# Single mutations in a minibinder against an actinomycete CYTH domain-containing protein

The target was a CYTH domain-containing protein from Actinomycetes.

Target sequence: MLMMDKAGGVQGQSVCPGKYARVERERRFLLAEPPKPSTVTVTRVIADRYLVGTRLRLRRADFSDGRCERKLTQKVPVSRPGGVQGLITNTYLSPTEYDLLASLPAAVLSKTRFSVPPLGVDVFDGPLQGLVLAEAEFTTDEETQSFIPPSECVAEVTDDARFTGDGLSRPLAKSCSGGWLSTGSARSDIKDGALSARHKPQRHEQQSNGADYRSSELLDLAGQGHGATYQSSRD

Starting minibinder sequence: DDDDDDDEEDLEALRRLLRTIDDPDDRPMRVALFLPRLYTRLAEDGGEDPEEARARVRRLAARAFRLLDELDDD

Folding the sequences together gives this model.
């Protein structure tokens, strides 16, 4: 077929592919319950800030081994079914860079990600408590299409923008005009740190961060290639 | 069949719930949370085998997302 059924005029890339943008291939599923602990290989606590009015997500991830990862992600979605979500660009951040960007208005999602290969299973906290989403990442269209979801998956939401992180953040963004999700009684308390102790009701037991994994992954990507094989599964 | 009647009751209850939600942007999360609650009711309260309960949840999930799409078109 000379004129392939590709969105955006023959490959979309003729429009404006960024040098560092990559095609994101991901299928997404709902689960009825969190993963069994015996199947989990890695745990990370994730705080996502979806910057209001933008395509940018600021992420902090605290791994169970003590590493901490900070990154800024831009996702440019495509309008086609079948697991190609769009183009993704990641920039890894120092703590200072993260803190500067964290001052911007954002909708905040909190979740714990359990690695249950080939899935990353997100168990959400706070306003989305009870939600369990699983993601699987792929390098080729054939791998994406041939994947058979495990029986724990009860619905596939791959092509449903309402169940992306951005889509799930949209109701929360409506309440963040003051930079604060609808817990109004706690705005000044949160800034003072006294509410930091009470902030633990979100069950973010590993929310305190110490490690800066991100810089080592960037070095691995630049010199050793570790992160390249991992980047799509990291969301 | 009895399962079909129960499925219709569950879906109608979900439809009524979604109609009480003023902001359509809040409906997708309610659908997603309906599924774990359904599973708990089938497996814990009804005593169904977990895999059979998940299979029923999968069947109802497809219909629940269609319902969500119908309401979003309104």

All structures and changes in binding described here came from computation, and none from experiment.

## 1. D26E

Binder D26, in helix 2, made only marginal contact with target P171. With D26E the modelled interface improved, and this variant became the parent. The binder shifted and E26 rested against P171, probably because the extra methylene of glutamate brought it within reach of the proline ring.

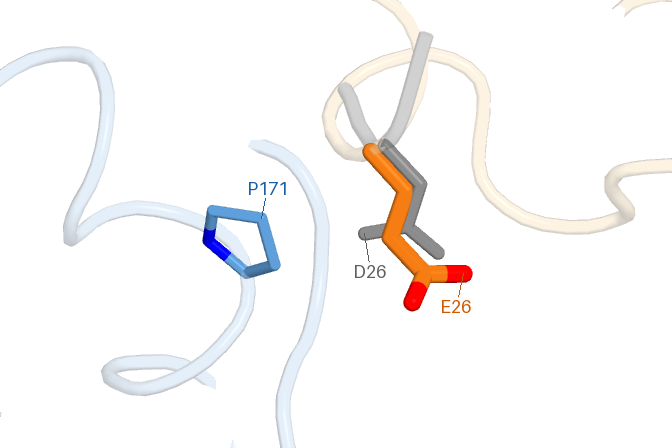
D26E beside target P171, with the old side chain in gray, the new one in orange and target residues in blue. The close-ups each come from a single predicted structure, whose polar contacts are dashed; the description keeps to bonds found in a majority of the models.

## 2. R58W

In helix 3, binder R58 hydrogen-bonded to the backbone of target S151 and C153 and lay against V154. R58W came out far behind the parent in the prediction. The binder adopted a different pose, with W58 against target F29, P149 and C153 through E156. This broader packing apparently could not replace the arginine's backbone hydrogen bonds and the placement they supported.

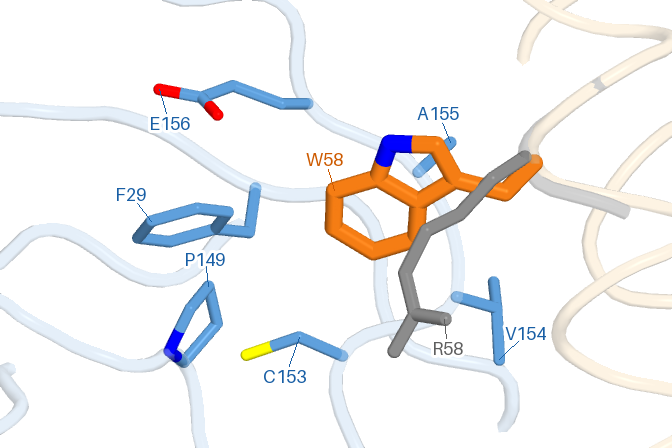
R58W with target F29, P149 and C153 through E156, the old binder superposed on the new pose.

## 3. D23Y

Binder loop residue D23 formed a salt bridge with target K174. The D23Y mutation was predicted to weaken binding. Y23 only grazed target K174 and W180, although the shifted pose brought binder P36 onto target G130. Loss of the negative charge facing the lysine was the likely cost.

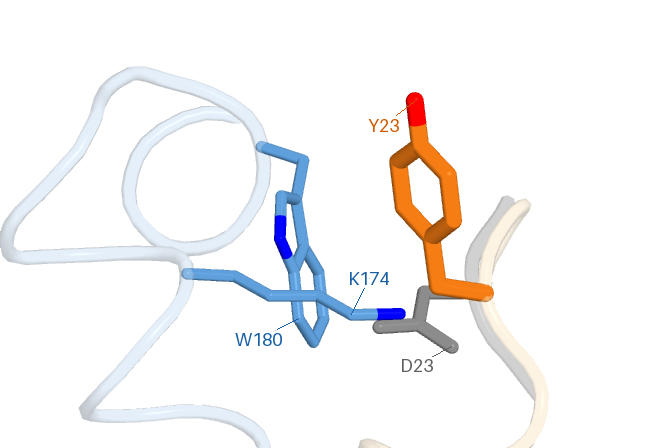
D23Y with target K174 and W180, the old binder superposed on the new pose.

## 4. R54Q

Binder R54, in helix 3, paired with the charge of target E33 and lay along E152 and V154. On mutation to glutamine, the modelled interface deteriorated sharply. The pose moved, leaving Q54 at the fringe of target E33, S151, E152 and V154. Shorter and neutral, glutamine could not form the salt bridge and seemed to lack the reach for close packing.

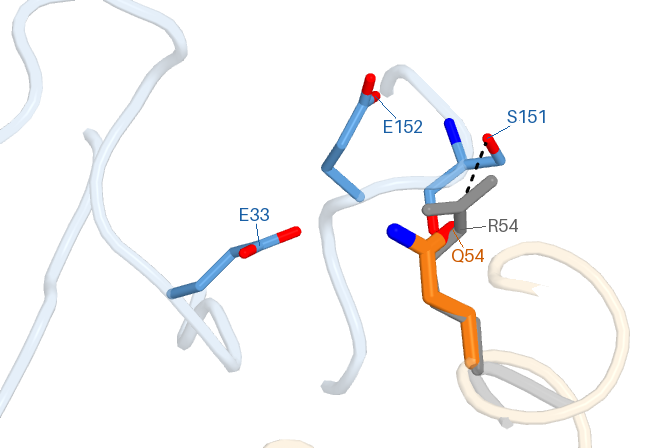
R54Q with target E33, S151 and E152, the old binder superposed on the new pose.

## 5. E44M

Binder E44, in helix 2, sat near the like charge of target E33. E44M left predicted binding essentially unchanged, and the parent was retained. The binder shifted, and M44 found no consistent partner. Any repulsion between the glutamates may have been too weak to matter.

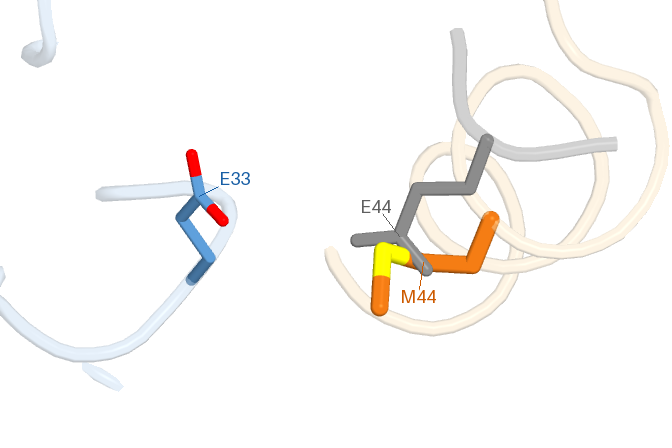
E44M near target E33.

## 6. D23V

D23V placed a small, branched hydrophobic residue where binder D23 had paired with target K174. It was predicted to diminish binding greatly. The variant could not be placed reliably on the target, so its contacts were unknown. Together with D23Y, the result suggested that this loop position depended on its negative charge.

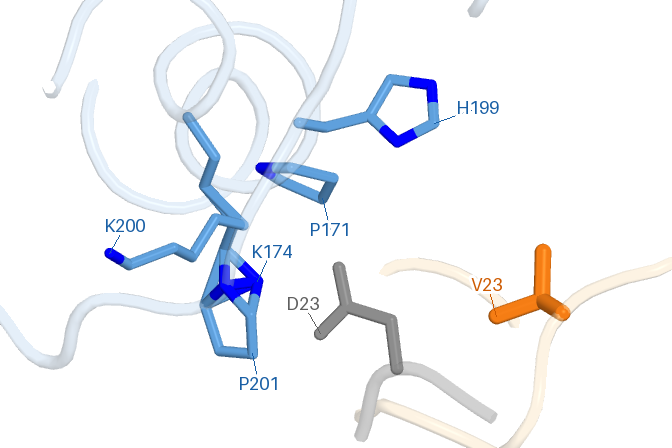
D23V superposed on the parent's pose, with target P171, K174 and H199 through P201.

## 7. M29A

Binder M29, in helix 2, rested on target L128. M29A came out ahead in the prediction and joined D26E in the parent. In the adjusted pose, A29 only brushed target L128 and L168. Since direct contact decreased, the benefit may have come from giving the helix room to settle, or from alanine's strong helical preference.

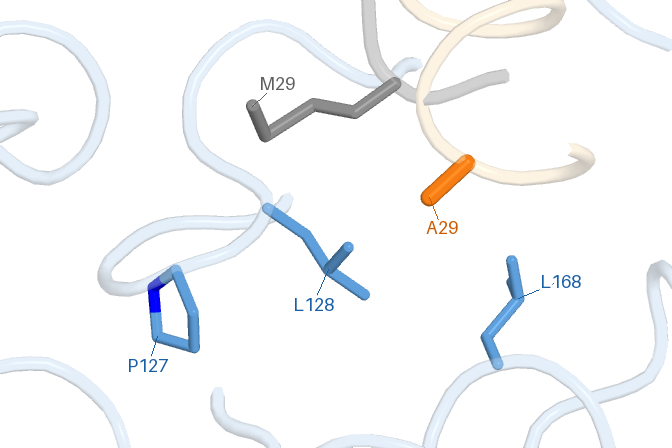
M29A with target P127, L128 and L168.

## 8. Y39W

Binder Y39, in helix 2, lay against target A32 and E33 and hydrogen-bonded to E33. The modelled interface deteriorated with Y39W. W39 kept the packing but not the hydrogen bond. As the pose shifted, binder R54 lost its hold on target E33 and V154, and binder A32 left target F163. The larger ring, lacking tyrosine's hydroxyl, appeared to disturb the arrangement around E33.

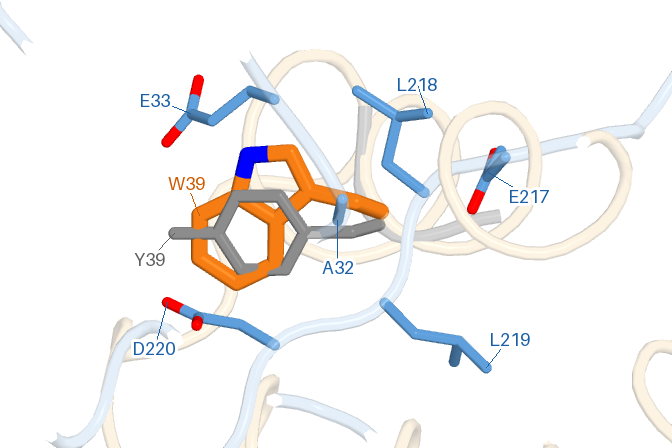
Y39W with target A32, E33 and E217 through D220, the old binder superposed on the new pose.

## 9. Y39I

Y39I removed both the ring that met target A32 and E33 and the hydroxyl available to bond with E33. This variant fell far behind the parent in the prediction. No dependable binding arrangement emerged, leaving the cause uncertain. Both substitutions at this position were consistent with a need for tyrosine's flat ring and terminal hydrogen-bond donor.

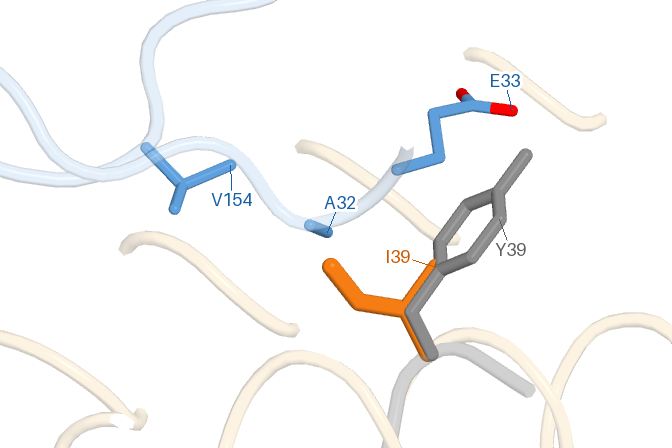
Y39I superposed on the parent's pose, with target A32, E33 and V154.

## 10. A29Y

The parent's A29 lay just within reach of target L128 and L168. A29Y was predicted to weaken binding substantially. Y29 packed against target L128, L168 and P171 and hydrogen-bonded to the G167 backbone, while binder E51 gained a hydrogen bond to target S151. However, the shift separated binder D25 from target R170, binder E26 from target P171, and binder F65 from target A155. The ring probably made its contacts by displacing its neighbors, in keeping with alanine having outperformed methionine here.

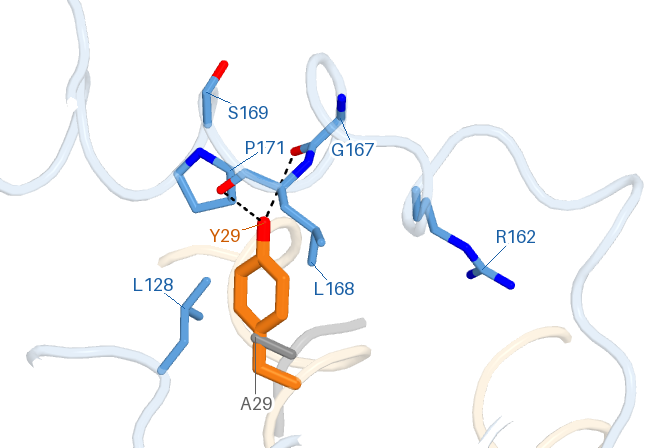
A29Y with target L128, R162, G167, L168, S169 and P171.

## 11. D25E

Binder D25, in helix 2, contacted target R170 and P171 and formed a salt bridge with K174. D25E came out level with the parent in the prediction and was not adopted. E25 kept the salt bridge and the R170 contact but no longer packed against P171. The site seemed to accept either length of acidic side chain.

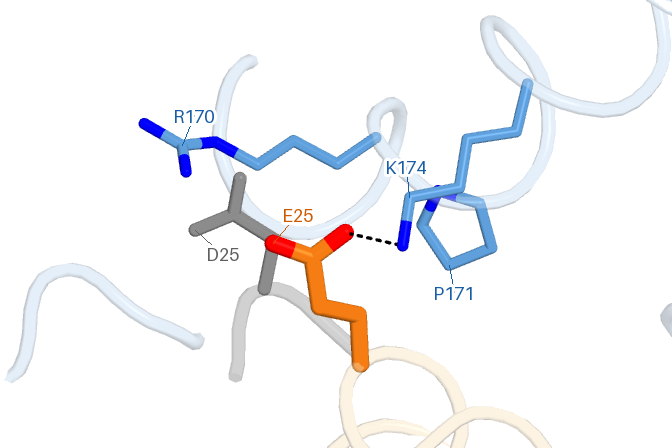
D25E with target R170, P171 and K174.

## 12. F65L

In helix 3, binder F65 occupied a hydrophobic patch formed by target L30, A155, V157 and F163. F65L was predicted to strengthen binding and was carried forward with D26E and M29A. L65 retained only the contacts with V157 and F163. In the shifted pose, binder A32 reached target L131, and binder R54 packed on target S151 instead of V154. Binder R58 lost its hydrogen bond to the target C153 backbone. The smaller leucine may have let the helices seat better, although this mix of gains and losses gave no clear explanation.

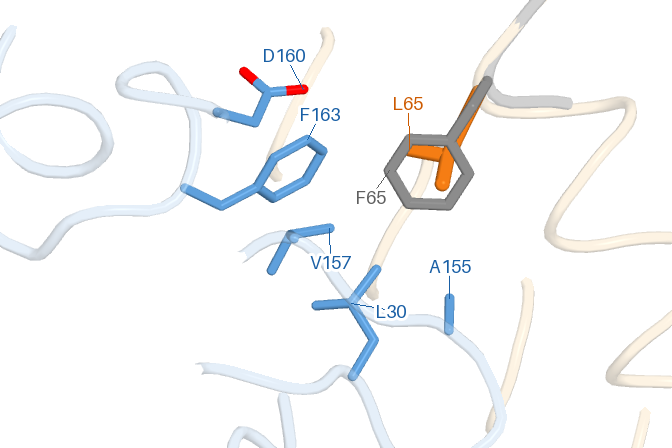
F65L with target L30, A155, V157, D160 and F163.

## 13. L68W

Binder L68, further along helix 3, lay against target R162 and F163. With tryptophan in its place, the modelled interface deteriorated severely. The prediction did not settle on a credible pose. The bulky indole may have been too large for the space beside those target residues.

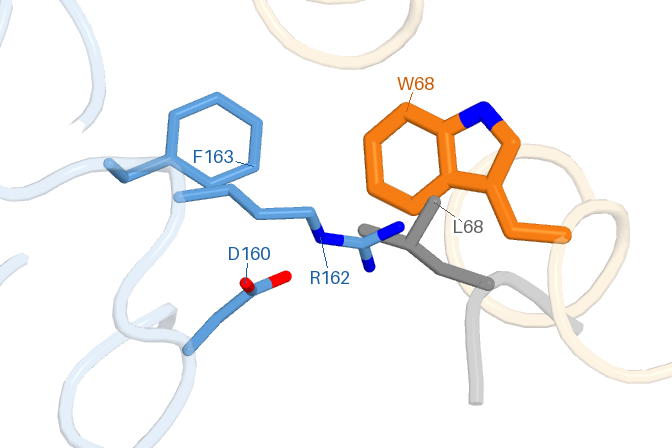
L68W with target D160, R162 and F163.

## 14. D22P

Binder loop residue D22 had no persistent contact with the target. D22P neither boosted nor diminished predicted binding appreciably, so the parent stood. The pose shifted, but P22 also stayed clear of the target. Unlike the neighboring D23, this aspartate appeared dispensable.

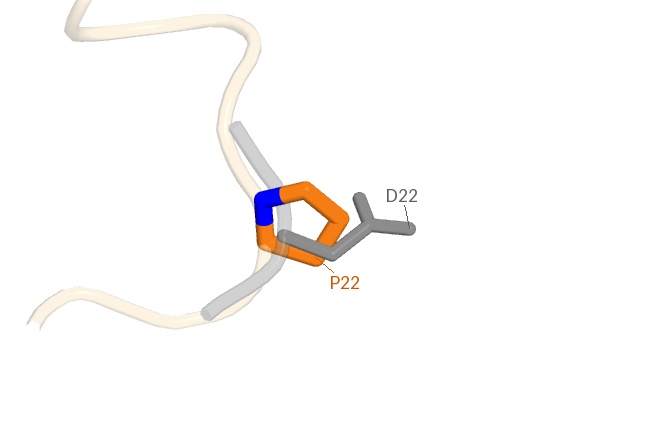
D22P, with no target residue close enough to be drawn.

## 15. E26A

Binder E26, introduced in the first variant, rested against target P171. The modelled interface was about as good with E26A, and the parent kept its glutamate. After a shift in pose, A26 also packed on P171. In this parent, neither charge nor length seemed necessary, so the earlier gain from D26E may have owed as much to removing aspartate, a poor helix former, as to added reach.

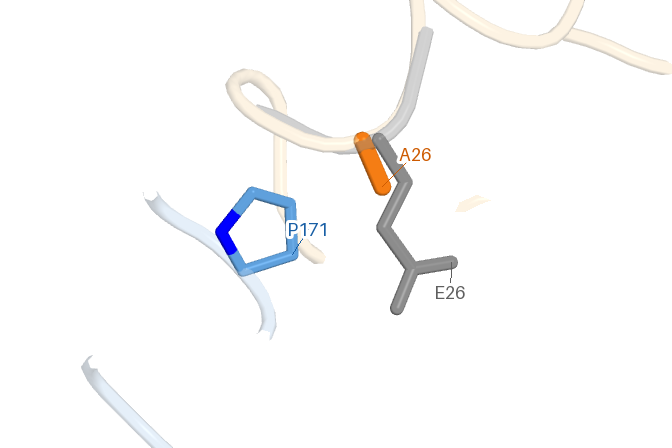
E26A beside target P171.

## 16. R54A

In the current parent, binder R54 formed its salt bridge with target E33 and lay against S151 and E152. R54A was predicted to diminish binding. A54 had no lasting target contact, and although the shift brought binder A61 onto target V154, binder Y39 lost its hydrogen bond to target E33. As with R54Q, the likely cause was removal of the long, positive side chain, which may also have helped to align Y39 with E33.

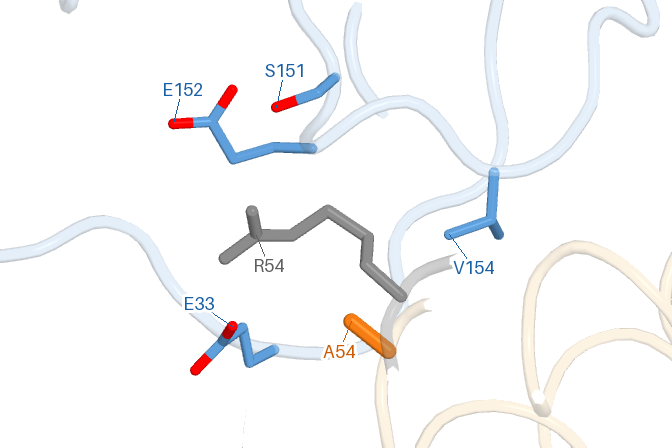
R54A with target E33, S151, E152 and V154.

## 17. T40R

Binder T40, in helix 2, did not engage the target consistently. T40R finished roughly even with the parent in the prediction and was not kept. The pose moved, but R40 likewise found no steady partner, which probably explained why the added charge had little effect.

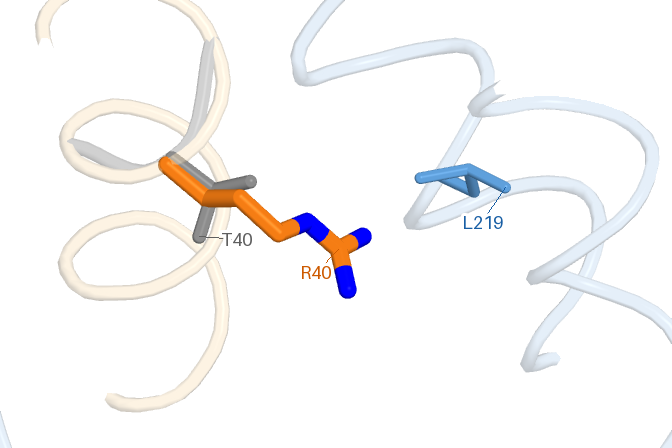
T40R with target L219, the old binder superposed on the new pose.

## The final design and what the target favored

The best design combined D26E, M29A and F65L. It came out far ahead of the starting design in the prediction, with a confidently modelled interface.

Final sequence: DDDDDDDEEDLEALRRLLRTIDDPDERPARVALFLPRLYTRLAEDGGEDPEEARARVRRLAARALRLLDELDDD

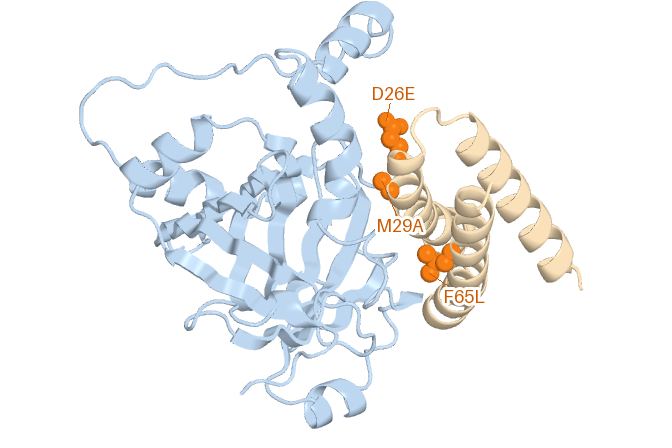
The final complex, with the target in pale blue, the binder in pale orange and the side chains that differ from the start as orange spheres.

The predictions favored a binder that matched the target's charges and offered specific hydrogen bonds. Target K174 called for acidic partners, with aspartate at binder position 23 and either aspartate or glutamate at 25. Target E33 was best served by binder R54 and Y39 together, and the backbone around target S151 by binder R58. Binder D69 and D72 formed salt bridges with target R162, but were not varied.

At the hydrophobic contacts, the predictions favored modest side chains: alanine at binder position 29 beside target L128 and L168, leucine at 65 against V157 and F163, and leucine at 68 against R162 and F163. Glutamate or alanine at 26 suited target P171. Binder P28, A32, L33, L35, P36 and V57 supplied further, untested packing, while positions 22, 40 and 44 tolerated the mutations tried. The changes to avoid were neutral residues at 23 or 54, replacement of Y39, and large aromatic rings at 29, 58 or 68, even where such a ring made more contacts of its own.